A nanobody against a CULT domain from Terasakiella

The surface covered by the nanobody lay across several strands and loops of its target, a CULT domain-containing protein from Terasakiella. It combined a cluster of aromatic side chains, a neighboring patch of methionine and leucine, and a loop containing cysteines and glycines. All structures and binding effects described here came from computation rather than measurement.

Target sequence: MPLDAQKDLSDKDELLLGKEKLFCASCGHWVTTNELKVSIKEAHDHTVFNPAGIVFNIGCFRDAPGCWATGTPSSDFSWFSGYHWRMALCEGCGKHMGWLFTGGEPFPAFYGLILKYLSETSNNDTKS

Starting nanobody sequence: QVQLAETGGGLVQPGGARTLSCAASESISSLYSVGWYRQAPGKPRELVAEIFIRGGINYGDSLKGRFTISRDNAANTVNLQMNNLAPEDTALYYCNAGIFKYMGVYDYWGQGTQVTVSS

In silico complex, binder last:
């Protein structure tokens, strides 16, 4: 009876989509998906430092629908040659999630998101 | 660039309450974040509560819902209401403000106000 197999595939697809979502670790707002990961400069993951010496472990994503970018694009201290950056904040709570990089090649835009601020669950537990 | 001044510390009995206040030299509603941290002797500084520029609030894990942070835009202060205080809450409490700088968030700190809960 292949009809049950079709239902099972649909249920598996829904489970996979749910496991691919990434959320703000602070507030649970949906931010992006694993499906949107991209490699920039031959890697998805980058360890970078800002001028104050703060270390960030970032992942590159083609898009981050749960973030909004703020400020004026700047090339100052950009980790990705040819790109300008803006701060990217969680749309749910305003936590700094990373940067939107624009104006470069071959991708005209991508997000560098701070990986420790992303969670695979929207609620890390439902206990009380 | 941002000056922060804490008030409201002192000696408190167990089970008591206290409100800390932090006055800022700039408008607190325009800062990336404002909040409170604390440091007990021999322990690392830890987050108590913070308010982000868009109004979201994050509380430290160890507070068990006993503390409430708020902004008072008219007074330009960030306030921490602390209830049901216990000896483990004894610490130096610091006001903190975050500003976007240098591809990140740069922290400014007050000098701290001591809260001591008698044992």

Residues are numbered sequentially along each chain, with no antibody numbering scheme. At the start, the binder's CDR3 loop placed M103 among target F77, S78, W79, W85, W99 and F101, with binder F100, Y102 and V105 making contacts nearby. CDR1 and CDR2 reached the target loop around G94, and CDR2 also met target W68. Each step made one or more changes to the running best and was compared with it.

The first step was F100G, in CDR3, where the phenylalanine had rested against target M87, L89 and H96. Computed binding went down sharply, and no reliable bound arrangement emerged. Glycine has no side chain and loosens the backbone, so it probably left this largely hydrophobic patch uncovered.

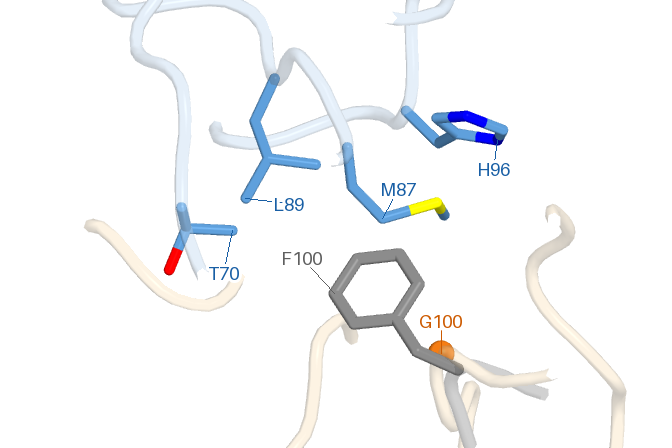
F100G beside target M87, L89 and H96, with the old side chain gray, the new one orange and target residues blue. Here and below, any dashes link polar atoms that lie close in one sampled model; the discussion ignores those that don't recur across predictions.

The next step combined G56R in CDR2 with Y102G in CDR3. The glycine had grazed target C93, and the tyrosine had lain against target P51 and F77. Predicted binding was greatly reduced, and the binder could not be placed with confidence. Lost hydrophobic contact or crowding by the arginine could each have been responsible.

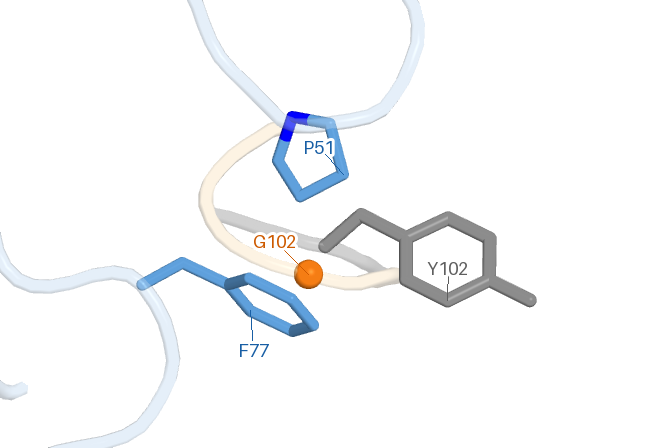
Y102G near target P51 and F77.

F100L put a leucine in place of the ring that touched target M87, L89 and H96. The change was computed to be unfavorable. Of those partners, leucine kept only M87. Binder Y32 gained contact with target L89 and a hydrogen bond to the backbone of target G94, and the backbone of binder M103 bonded to target N50, but these did not compensate. The patch seemed to favor a broad ring over a smaller hydrophobic group.

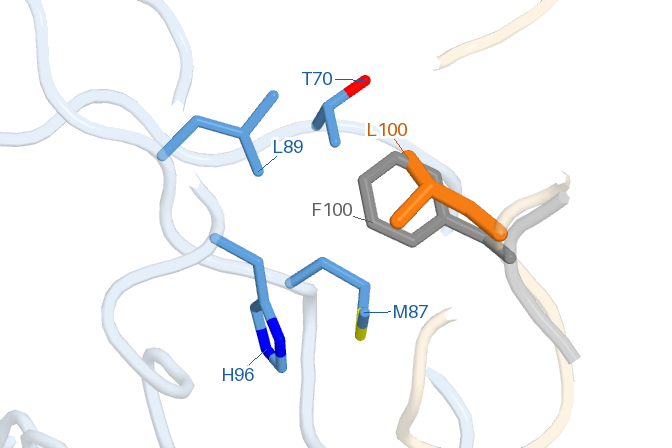
F100L with target T70, M87, L89 and H96.

Y102V exchanged the tyrosine lying on target P51 and F77 for valine. Computed binding went up, and this design became the running best. Valine kept both contacts and added target D76, while the backbone of binder M103 formed a hydrogen bond to target N50. A compact, branched side chain may have let CDR3 settle closer while still covering the hydrophobic surface.

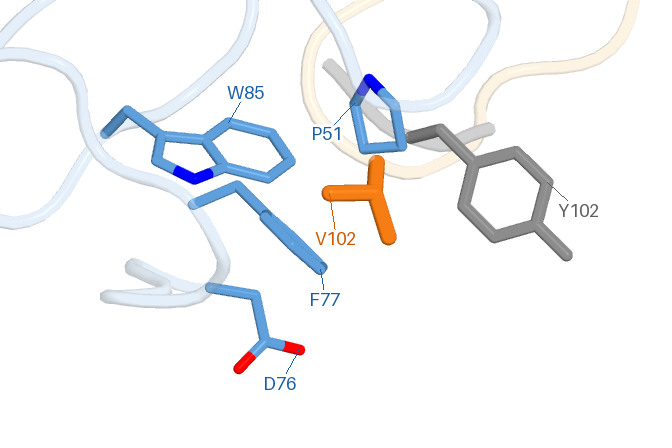
Y102V with target P51, D76 and F77.

V102L then lengthened the side chain that touched target P51, D76 and F77. The predicted effect was negative. Leucine retained P51 and F77 but lost D76, and a new hydrogen bond from binder Y106 to the backbone of target A52 did not rescue it. Since both side chains are hydrophobic, size and shape probably made the difference.

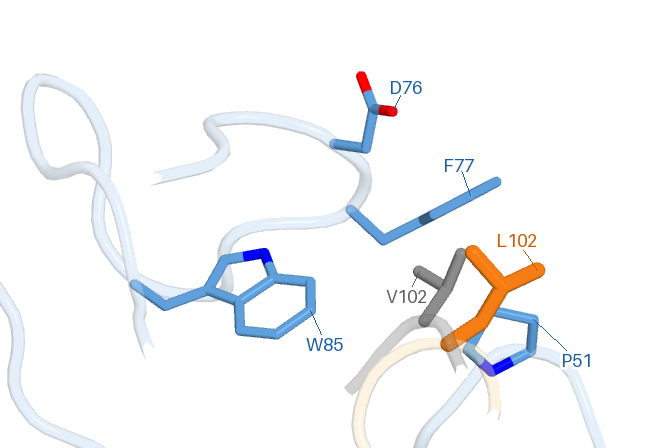
V102L with target P51, D76 and F77.

S33A came together with V102Y. The serine, in CDR1, had no consistent contact with the target, while the valine touched target P51, D76 and F77. Predicted binding was reduced. Alanine also stayed clear of the target, and the restored tyrosine gave up both the D76 contact and the bond between binder M103 and target N50. This reversed the earlier gains of valine, making tyrosine the likelier cause.

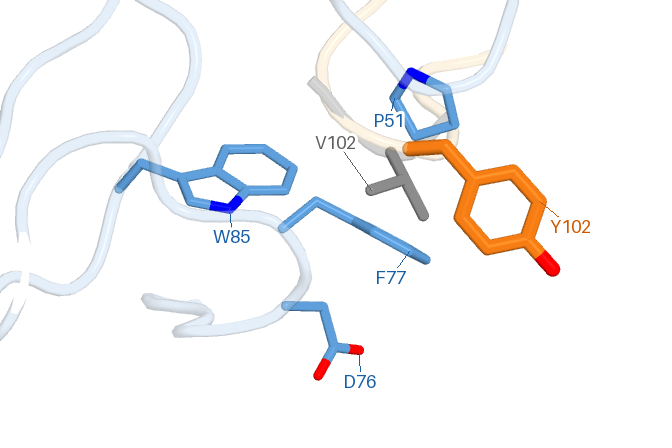
V102Y, made alongside S33A, with target P51, D76 and F77.

Another step paired I28V, at a CDR1 position with no lasting target contact, with V102Y, again replacing the valine beside target P51, D76 and F77. Computed binding went down. V28 made no steady contact either, and the D76 contact and the M103 hydrogen bond disappeared, although binder Y106 bonded to the backbone of target A52. The repeated pattern pointed to position 102.

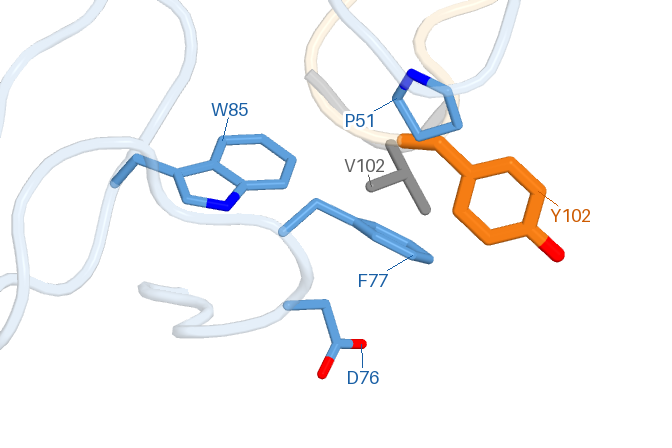
V102Y, made alongside I28V, with target P51, D76 and F77.

Y32S and F100Y were tried together. In the running best, binder Y32 leaned on target K95 and H96 and hydrogen-bonded to the H96 backbone, while binder F100 covered target T70, M87 and L89. The pair was computed to be strongly unfavorable. Serine lost steady contact with the target, and the new tyrosine kept M87 and L89 but not T70. Serine was probably too short to reach, though the added hydroxyl at position 100 may also have cost something.

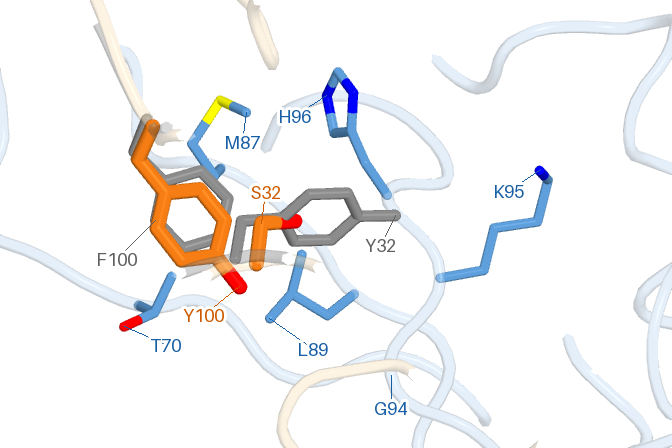
Y32S and F100Y with target T70, M87, L89, K95 and H96.

Y32W enlarged the ring that lay along target K95 and H96 and bonded to the H96 backbone. The predicted effect was large and negative, with no trustworthy placement of the binder. Tryptophan is aromatic too, but its wider ring and differently positioned hydrogen-bond donor may not have fitted where tyrosine did.

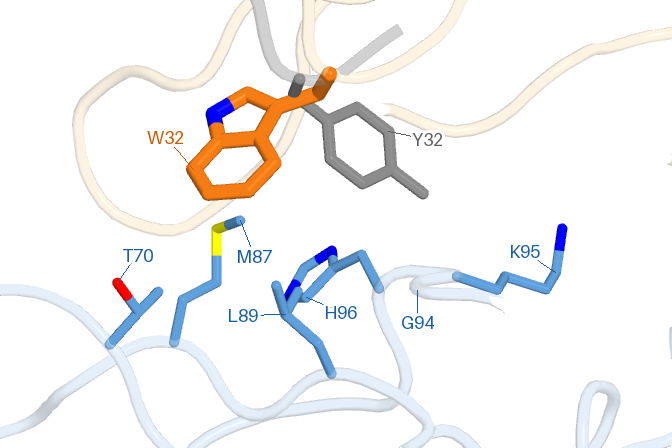
Y32W near target G94, K95 and H96.

Y32R replaced the same tyrosine, beside target K95 and H96, with a long, positively charged side chain. Computed binding fell steeply, and the binding arrangement was uncertain. Arginine can donate hydrogen bonds, but it is flexible and would have brought its charge near K95. With the tryptophan result, this suggested that the site favored tyrosine's particular pairing of ring and hydroxyl.

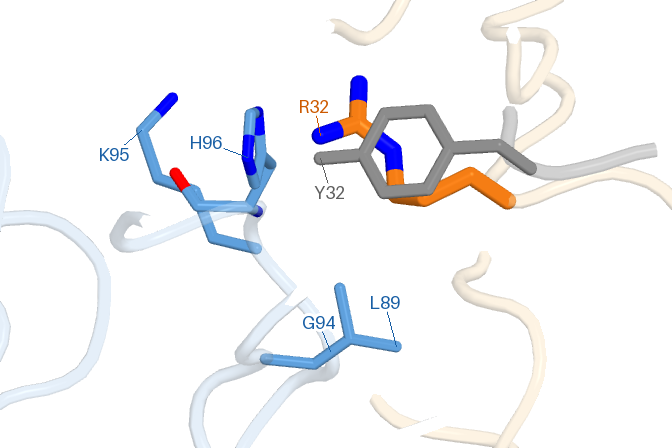
Y32R near target G94, K95 and H96.

F52E and G55A were both changes in CDR2. The phenylalanine had rested on target G94 and K95, and the glycine had no regular target contact. Predicted binding was reduced. Glutamate only brushed target C93, alanine settled against that same cysteine, and binder Y32 lost its contact with target K95. The new charge or the added methyl group may have shifted the fit against this loop, but their effects could not be separated.

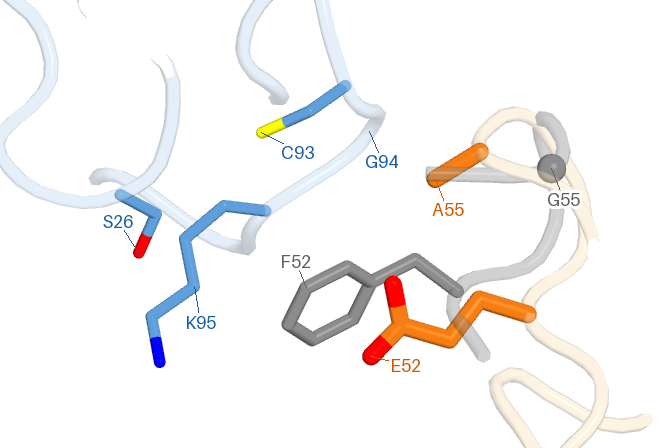
F52E and G55A with target C93, G94 and K95.

Y32Q was combined with M103F. The tyrosine had held target K95 and H96, and the methionine had sat among target F77, W79, W85, W99 and F101, its backbone bonded to target N50. Computed binding went down by a wide margin, leaving no dependable model of the complex. A rigid ring might fit that aromatic pocket less well than flexible methionine, but replacing Y32 had already been costly on its own.

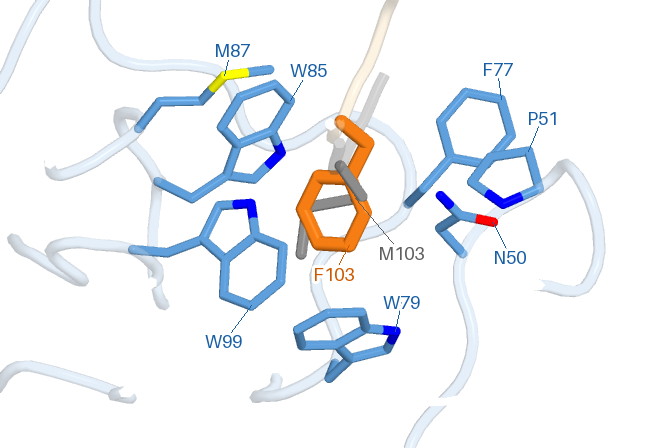
M103F with target N50, F77, W79, W85 and W99.

G104L added a side chain to CDR3 where glycine had lightly touched target N50, M87, H96 and W99. The change was computed to be highly unfavorable, and no convincing bound position was found. Faint contacts from a glycine need not mean spare room, and here the backbone probably passed too close to the target to accommodate leucine.

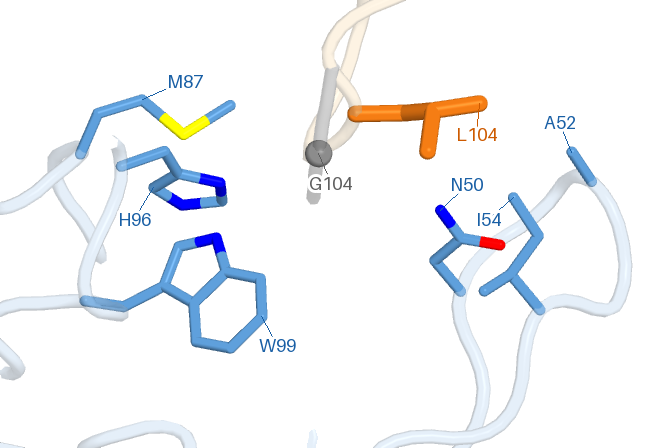
G104L with target N50, M87, H96 and W99.

F52G and R54K came together in CDR2, where the phenylalanine had touched target G94 and K95 and the arginine had lain against target W68. Predicted binding was improved, and both changes joined valine 102 in the running best. Glycine made no steady contact. Lysine lay along target E91, G92, C93 and G94 instead of W68 and hydrogen-bonded to the E91 backbone, while binder I53 gained contact with target L89. Removing the ring may have let CDR2 resettle against this loop, whose backbone oxygens suit a lysine's amino group, but neither change was tested alone.

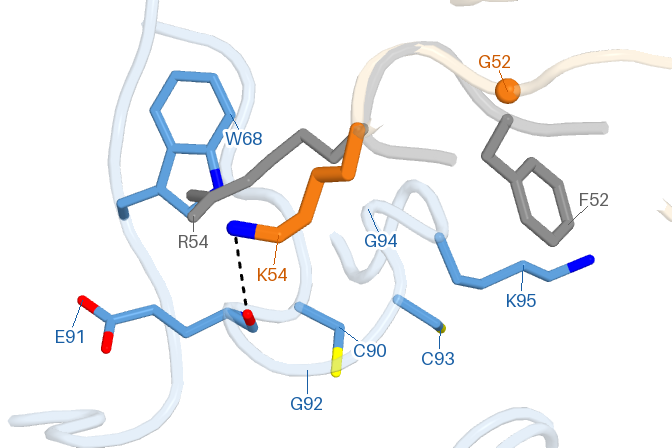
F52G and R54K with target W68 and the loop from C90 to K95.

V102S accompanied G104L in the next step. The valine now touched target P51 and D76, and the glycine still skimmed target N50, M87, H96 and W99. The predicted effect was strongly negative, and the binder's position was left in doubt. Leucine at 104 had done similar damage alone, so little could be learned about the serine.

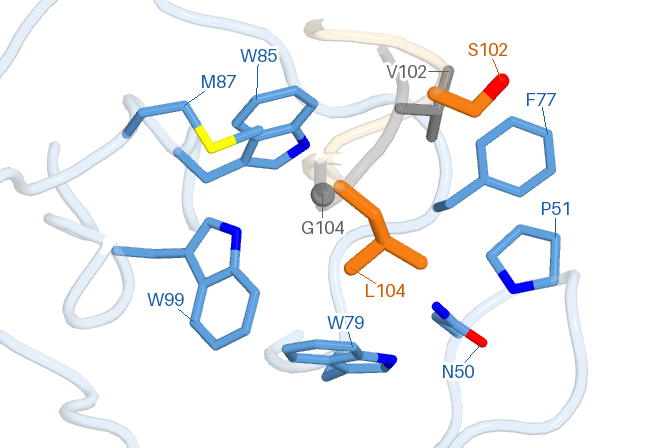
V102S and G104L with target N50, P51, F77, M87 and W99.

G104A added just a methyl group to the glycine near target N50, M87, H96 and W99. Computed binding dropped sharply. Alanine made only faint contacts, with target N50, I54, F56, M87 and H96. Meanwhile binder V102 lost target D76, and binder M103 lost both target F77 and its hydrogen bond to N50. Even this small addition apparently displaced CDR3, through crowding or by disfavoring a backbone shape open to glycine.

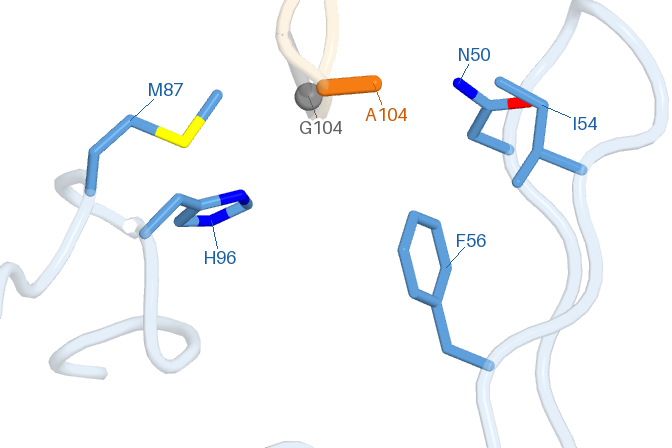
G104A with target N50, I54, F56, M87 and H96.

K54Y was paired with G104Q. The lysine had run along target E91 through G94 and bonded to the E91 backbone, and the glycine had been in light contact with target N50, M87, H96 and W99. Predicted binding was far lower, with no credible arrangement of the complex. Given the other results at 104, glutamine could have accounted for this, leaving the effect of tyrosine unknown.

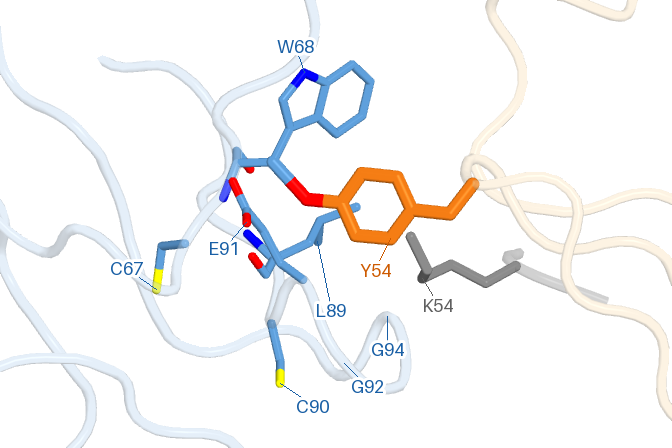
K54Y with target W68, E91, G92 and G94.

The best design overall carried F52G, R54K and Y102V. Its predicted binding was much improved over the start, and its modelled interface was moderately confident.

Final nanobody sequence: QVQLAETGGGLVQPGGARTLSCAASESISSLYSVGWYRQAPGKPRELVAEIGIKGGINYGDSLKGRFTISRDNAANTVNLQMNNLAPEDTALYYCNAGIFKVMGVYDYWGQGTQVTVSS

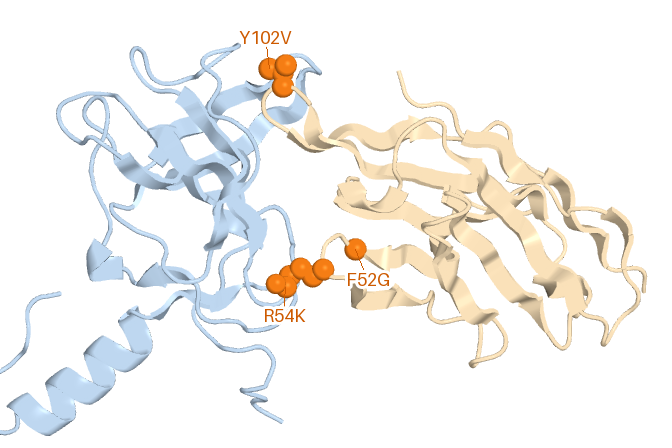
The final complex, with the target pale blue, the binder pale orange and side chains that differ from the start as orange spheres.

Against this target, the predictions favored a closely fitted CDR3. Binder position 100 did best with phenylalanine over target T70, M87 and L89, position 102 with compact valine beside target P51 and D76, and position 104 with glycine. Methionine at 103 filled the aromatic pocket and bonded through its backbone to target N50, though it was never changed alone. Binder V105 and Y106 added contacts with target H96, N50 and A52 but went untested. Along the target loop from E91 to H96, the predictions favored tyrosine at binder position 32 and, as a pair, glycine at 52 with lysine at 54. They argued against replacing Y32, shrinking F100, enlarging V102 or putting any side chain at position 104.